The target is a pentapeptide repeat-containing protein from Cyanobacteriota.

Target sequence: MVSKEQVGIDFLQSSRPQRQQILWQLGISRFDFLLAIPNHLDNIACVSDFLNHPHQVKFPRLVGANLANMNLQGVNLIRGDLSGANLQNTCFINADLLFANFSHADLRGANLTGATLNETIWNNALVDGCQFGNGSGLTADQFHELSQRGAVFWLKDGTDI

Starting binder: MSEREKVEEVIDEAVWQLMEELEEQAKKRGKTKKDYRVLSADLEREGNVIRIKFVVRERADEPKGSPKAYMILEKEMKIR

In silico complex, binder last:
């Protein structure tokens, strides 16, 4: 019997075309970030969960995942659970992050410029140096609190790029 | 199941149905949901009723022309 984690191990060792075929066969091609997810030990559990429960997973479940330094520009992570994830230096430029949970996630150095952030959760997230741009979709209270925690917004930078 | 868990389940279902509706609307236009961006969302609760509204538009890198129309997609669901 292959352990439930072995499917994640094998997937993470697979080439992009092999990953693409696996996701297609399971009907979860919508999670296209899995094509590029790094082969880190911290990613085995979440990837295995996708592969073992493809019919039960509506939205991304990336609890505790290591996505540091990834280019996730324009990614769809709507309603994604990224709680406790390592997101250091991750590019989320123009990402769709509505309803995403970043509780306890490490976003230091991440770039959320142009991301849509309505209904996001930031409890205990590390956001020092995280670029938020205009902070589209954040409430005024969230804007203020995240800024106090070291998040960077364009109004402070004065950049219109 | 706690009341909080019931609310979260309703939000999950509403957001899922909104994304399915976006895909259906995209197909009618010869496109996919990847051609669209959800620009904003509003969540309102009145008693046991949750309403979620998406404001959706084609991605900005389309050819020049008239301003693109917004699509407004809405779901209203009861907390059970």
């Amino acid at each position: 019997m292959v352990s439930k984690e072995q499917v994640g191990i094998d997937f993470l060792q697979s080439s992009r075309p092999q990953r693409q075929q696996i996701l297609w066969q399971l009907g979860i091609s919508r999670f296209d970030f899995l094509l590029a997810i790094p082969n880190h030990l911290d990613n085995i559990a979440c990837v295995s969960d996708f592969l073992n429960h493809p019919h039960q997973v509506k939205f991304p479940r990336l609890v505790g995942a290591n996505l540091a330094n990834m280019n996730l520009q324009g990614v769809n992570l709507i309603r994604g659970d990224l709680s406790g994830a390592n997101l250091q230096n991750t590019c989320f430029i123009n990402a769709d992050l509505l309803f995403a949970n970043f509780s306890h996630a490490d976003l230091r150095g991440a770039n959320l410029t142009g991301a849509t952030l309505n209904e996001t959760i930031w409890n205990n997230a590390l956001v020092d140096g995280c670029q938020f741009g205009n902070g589209s979709g954040l409430t005024a209270d969230q804007f203020h609190e995240l800024s106090q925690r070291g998040a960077v917004f364009w109004l402070k930078d004065g950049t219109d790029i | 199941m706690s009341e909080r868990e019931k609310v979260e389940e309703v939000i999950d279902e509403a957001v899922w149905q909104l994304m399915e509706e976006l895909e259906e609307q995209a197909k009618k236009r010869g496109k996919t949901k990847k051609d669209y961006r959800v620009l904003s969302a509003d969540l309102e609760r009145e008693g046991n009723v949750i309403r979620i509204k998406f404001v959706v538009r084609e991605r900005a890198d389309e050819p020049k022309g008239s301003p693109k129309a917004y699509m407004i997609l809405e779901k209203e669901m009861k907390i059970r």

All structures here, and every verdict on whether a mutation strengthens, weakens or maintains binding, come from computation rather than measurement.

## Variant 1: positions 8 and 52

Mutating the binder's glutamate 8 to glutamine and isoleucine 52 to leucine is predicted to be highly damaging. In the starting binder, Glu8 on the first helix forms a salt bridge with target Arg79, while Ile52 on the second strand rests against target Phe99. The variant cannot be placed reliably on the target, so lost charge and altered packing are only possible causes. The start remains the working design.

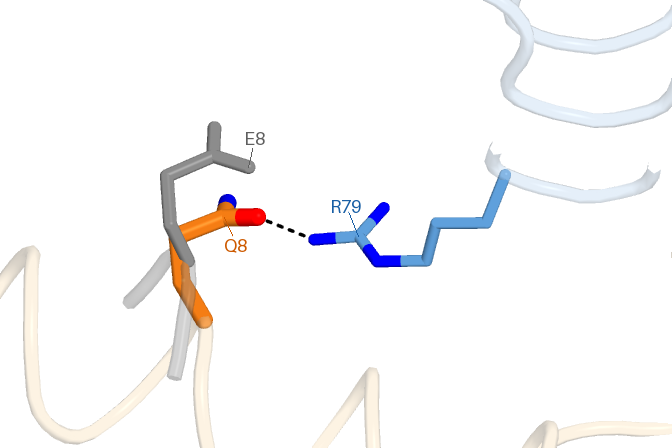
Glutamate 8 to glutamine beside target Arg79, with the old side chain gray, the new one orange and target residues blue. The close-ups each come from a single predicted structure, whose polar contacts are dashed; some don't hold up in repeat predictions, and the text doesn't count them.

## Variant 2: positions 37 and 39

With arginine 37 to methionine and leucine 39 to isoleucine, predicted affinity is lower. On the binder's first strand, Arg37 pairs with target Asp96 and hydrogen-bonds to the backbone of target Gly114, whereas Leu39 only grazes the surface. Methionine cannot replace those polar interactions, a plausible cost, though no dependable complex emerges to check this.

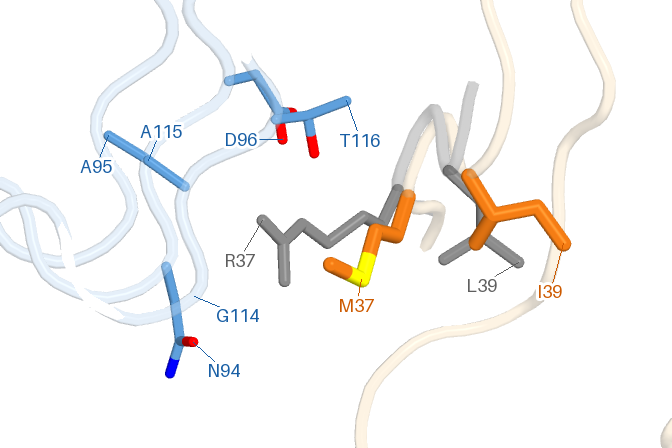
Arginine 37 to methionine and leucine 39 to isoleucine, overlaid on the earlier pose near target Asn94, Asp96 and Gly114.

## Variant 3: position 38

Valine 38 to methionine is inferior by the score. The binder's Val38 sits against target Leu98, and its compact, branched shape suits a strand. A longer, flexible side chain may fit poorly, but the variant's binding mode is uncertain.

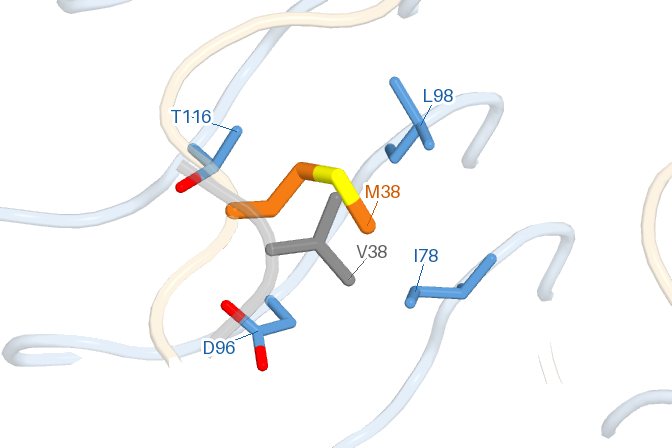
Valine 38 to methionine near target Ile78, Asp96 and Leu98.

## Variant 4: position 40

Serine 40 to aspartate is predicted to boost binding greatly. The serine, on the first strand, merely brushes target Thr116 and Asn118, but aspartate hydrogen-bonds to that asparagine. Nearby, binder Val38 gains a backbone hydrogen bond to target Asp96 and contact with target Ile78, although binder Ala41 leaves target Leu98. The carboxylate probably helps seat the whole strand. This becomes the working design.

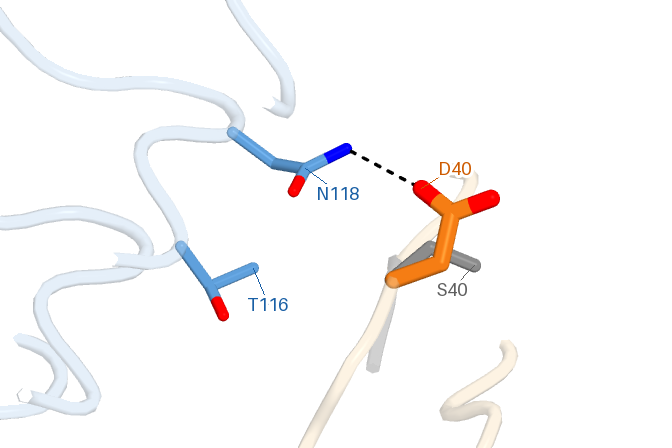
Serine 40 to aspartate beside target Thr116 and Asn118.

## Variant 5: positions 19 and 39

Combining methionine 19 to phenylalanine with leucine 39 to isoleucine gives much lower predicted affinity. Binder residue 19, on the helix, still meets target Ile78, and residue 39 stays peripheral. Other contacts disappear, including the salt bridge from binder Lys34 to target Asp32. The rigid ring may shift the binder, but neither mutation is tested alone.

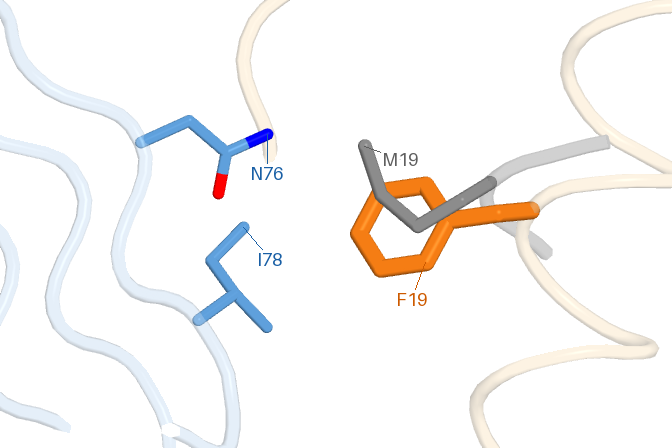
Methionine 19 to phenylalanine beside target Asn76 and Ile78.

## Variant 6: position 43

Leucine 43 to phenylalanine is far inferior by the score. This first-strand residue keeps its contact with target Phe99 and now reaches target Glu119. However, binder Phe54 loses that same Phe99, and binder Arg37 loses hydrogen bonds to the target backbone at Asn94 and Ala95. The added bulk seems to disturb the fit elsewhere.

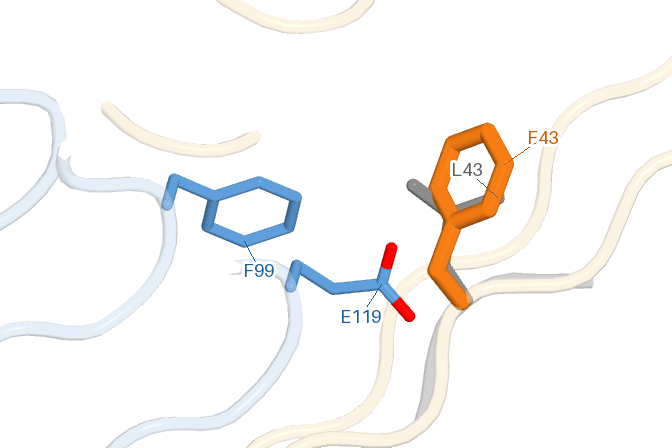
Leucine 43 to phenylalanine beside target Phe99 and Glu119.

## Variant 7: positions 37 and 42

Arginine 37 to lysine together with aspartate 42 to threonine is predicted to be advantageous. Lysine preserves the salt bridge to target Asp96 and hydrogen bonds to target Ala95, Gly114 and Thr116, while binder Arg59 takes over bonding to the backbone of target Asn94. Binder residue 42 has no lasting target contact in either form. The credit cannot be divided, and both mutations enter the working design.

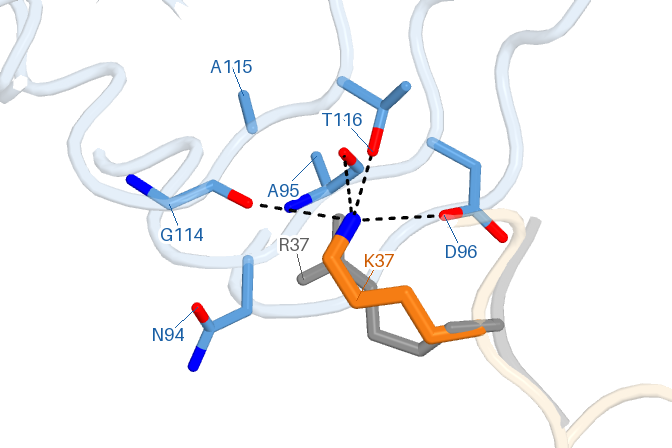
Arginine 37 to lysine among target Asn94, Ala95, Asp96, Gly114 and Thr116.

## Variant 8: positions 11 and 37

Predicted affinity is far lower with isoleucine 11 to valine and lysine 37 to leucine. Valine shortens a helix side chain that lies against target Arg79 and Phe99, and leucine removes a positive charge facing target Asp96. Either could matter, and the modelled complex is too uncertain to say more.

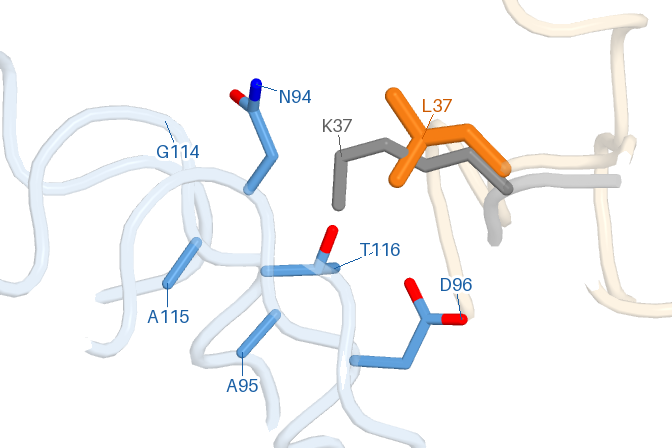
Lysine 37 to leucine near target Asn94, Asp96 and Thr116.

## Variant 9: position 59

Arginine 59 to glutamine is predicted to diminish binding sharply. From a binder loop, the arginine forms a salt bridge with target Asp96 and bonds to the backbone of target Asn94. Glutamine holds no persistent contact, suggesting that this position needs charge, reach or both.

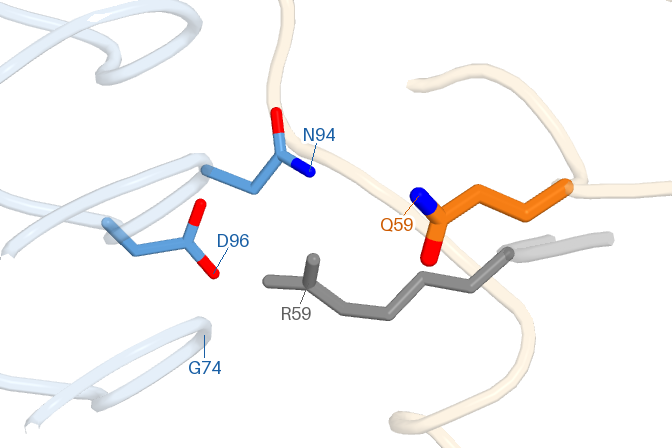
Arginine 59 to glutamine near target Gly74, Asn94 and Asp96.

## Variant 10: position 19

Methionine 19 to glutamine gives higher predicted affinity. Glutamine lies against target Ile78 as methionine does, and adds a hydrogen bond to target Asn76. A flexible side chain with a polar tip appears to suit this mixed surface, and the mutation is carried forward.

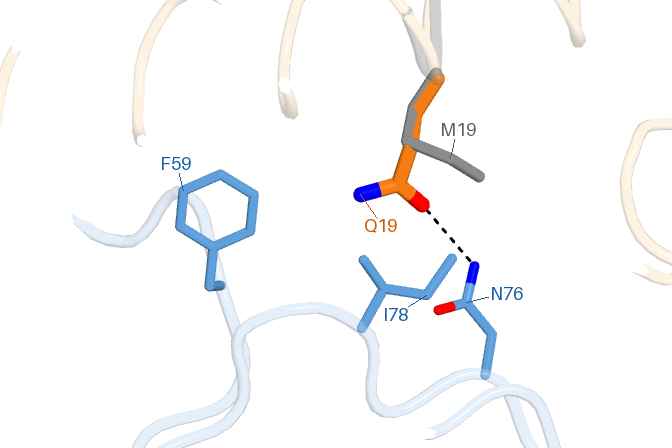
Methionine 19 to glutamine near target Phe59, Asn76 and Ile78.

## Variant 11: positions 15 and 38

The pairing of valine 15 to isoleucine and valine 38 to serine is inferior by the score. On the binder's helix, Ile15 retains target Phe59 and Phe99 and adds target Arg79. Binder Ser38 still touches target Leu98 and gains a hydrogen bond to target Asp96, but offers less nonpolar surface. That may outweigh the gains, as may the lost bond between binder Gln19 and target Asn76.

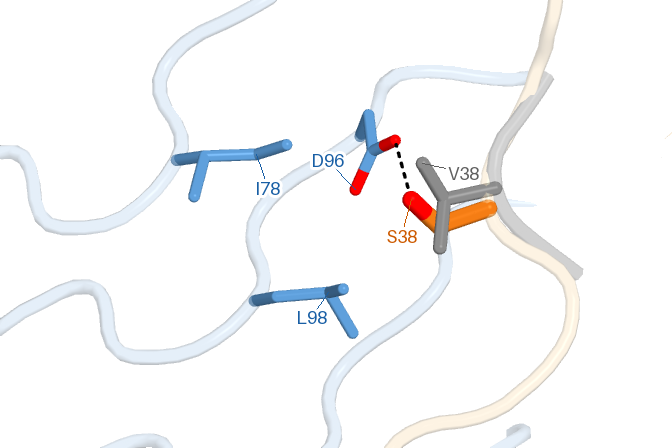
Valine 38 to serine near target Ile78, Asp96 and Leu98.

## Variant 12: position 15

Valine 15 to isoleucine alone is predicted to be tolerated, with essentially no change. It again reaches target Arg79, but binder Glu8 loses its backbone hydrogen bond to that residue and binder Ile11 its packing there, apparently an even trade. This points to serine as the likelier liability in the previous variant. The working design keeps valine.

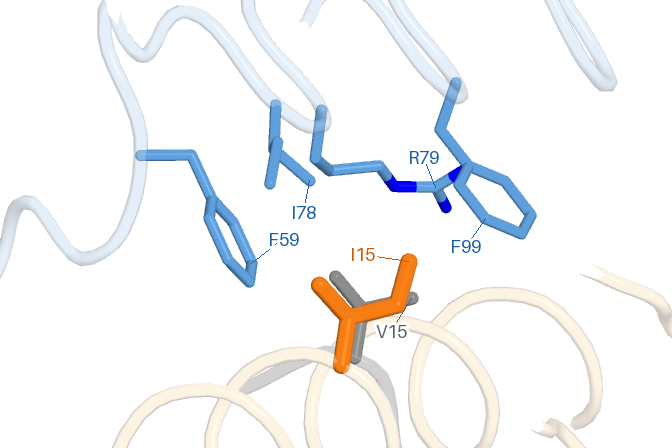
Valine 15 to isoleucine among target Phe59, Arg79 and Phe99.

## Variant 13: positions 57 and 59

Arginine 57 to leucine plus arginine 59 to serine is predicted to be severely damaging. Binder Arg57, on the second strand, only skims the target's C-terminus, whereas binder Arg59 engages target Gly74, Asn94 and Asp96. Neither replacement maintains contact. Given variant 9, losing Arg59 is the likelier cause.

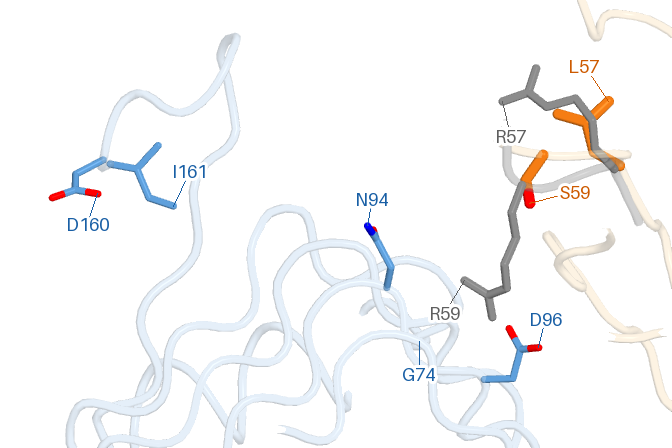
Arginine 59 to serine and arginine 57 to leucine, with target Gly74, Asn94, Asp96, Asp160 and Ile161.

## Variant 14: positions 12 and 13

Changing aspartate 12 to proline and glutamate 13 to leucine leaves predicted affinity much lower. These helix residues lose their salt bridges to target Arg79 and Lys58, respectively, and binder Glu8 also lets go of that arginine. Beyond the missing charges, proline may distort the helix.

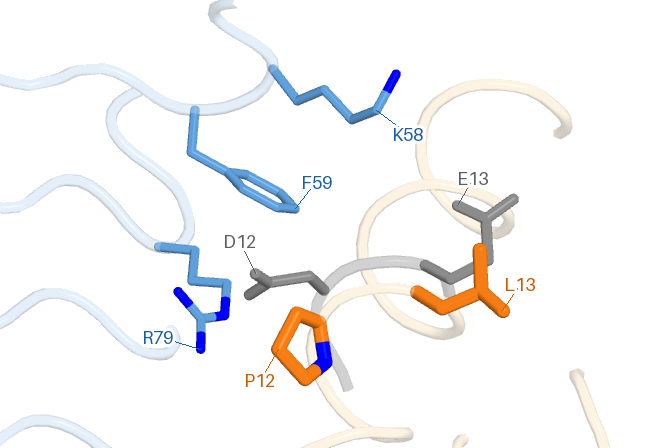
Aspartate 12 to proline and glutamate 13 to leucine near target Lys58, Phe59 and Arg79.

## Variant 15: positions 12 and 59

Aspartate 12 to glutamate with arginine 59 to asparagine is far inferior by the score. Binder Glu12 touches target Phe59 and Arg79 but lacks aspartate's salt bridge, so length may matter as well as charge. Binder Asn59 keeps none of arginine's contacts, which could by itself explain the drop.

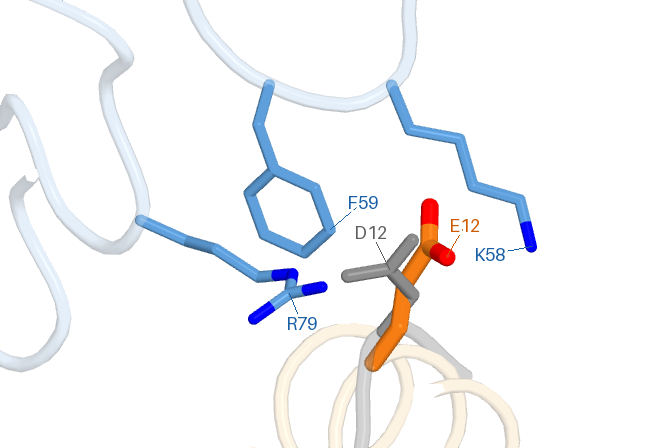
Aspartate 12 to glutamate near target Lys58, Phe59 and Arg79.

## Variant 16: positions 33 and 70

Lysine 33 to arginine and tyrosine 70 to leucine, both in binder loops, are together predicted to boost binding. Lysine scarcely reaches target Asn76, while arginine forms a salt bridge with target Asp96. Leucine gives up only tyrosine's glancing contact with target Asp160. The new bridge is a plausible explanation, though it is not isolated, and both mutations are kept.

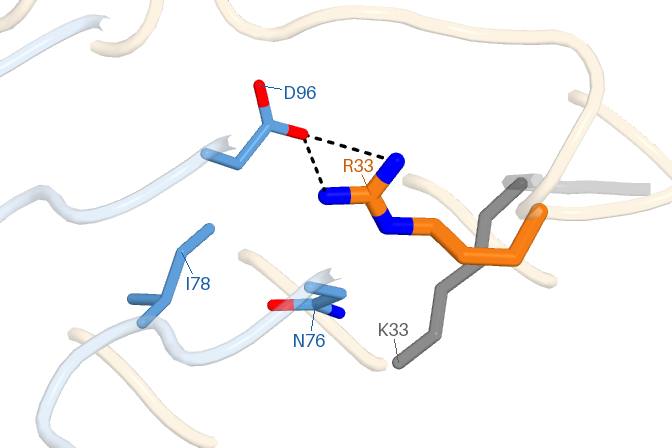
Lysine 33 to arginine near target Asn76, Ile78 and Asp96.

## The final design and what the target favors

Variant 16 is the best overall: MSEREKVEEVIDEAVWQLQEELEEQAKKRGKTRKDYKVLDATLEREGNVIRIKFVVRERADEPKGSPKALMILEKEMKIR

It carries Gln19, Arg33, Lys37, Asp40, Thr42 and Leu70, and its predicted affinity is far higher than the starting binder's, with a confidently modelled interface.

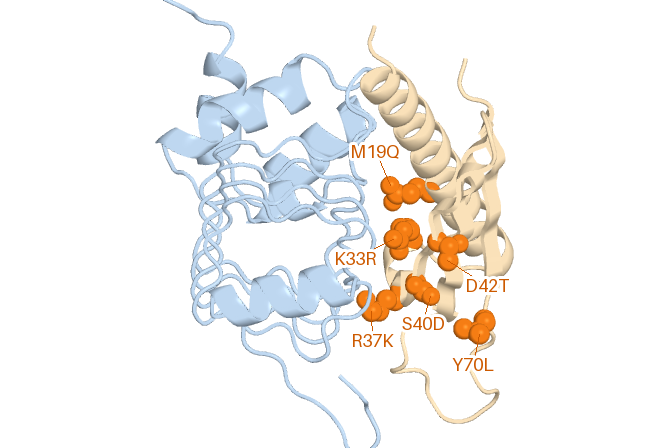
The final complex, with the target pale blue, the binder pale orange and side chains that differ from the start as orange spheres.

The predictions favor positive side chains at binder positions 33, 37 and 59 around target Asp96, and acidic ones at 8, 12 and 13 facing target Arg79 and Lys58. They also favor hydrogen-bonding groups that reach the target's asparagines: aspartate at binder position 40 for Asn118, and glutamine at 19 for Asn76.

Modest aliphatic side chains at binder positions 11, 15, 38, 43 and 52 cover the target's Phe59, Leu98 and Phe99, joined by binder Trp16, which is never varied. The models argue against replacing Arg59, enlarging binder residue 38 to methionine or putting phenylalanine at 43. Less directly, paired mutations warn against a nonpolar residue at 37, serine at 38, phenylalanine at 19, and stripping the helix of its acids or introducing proline there.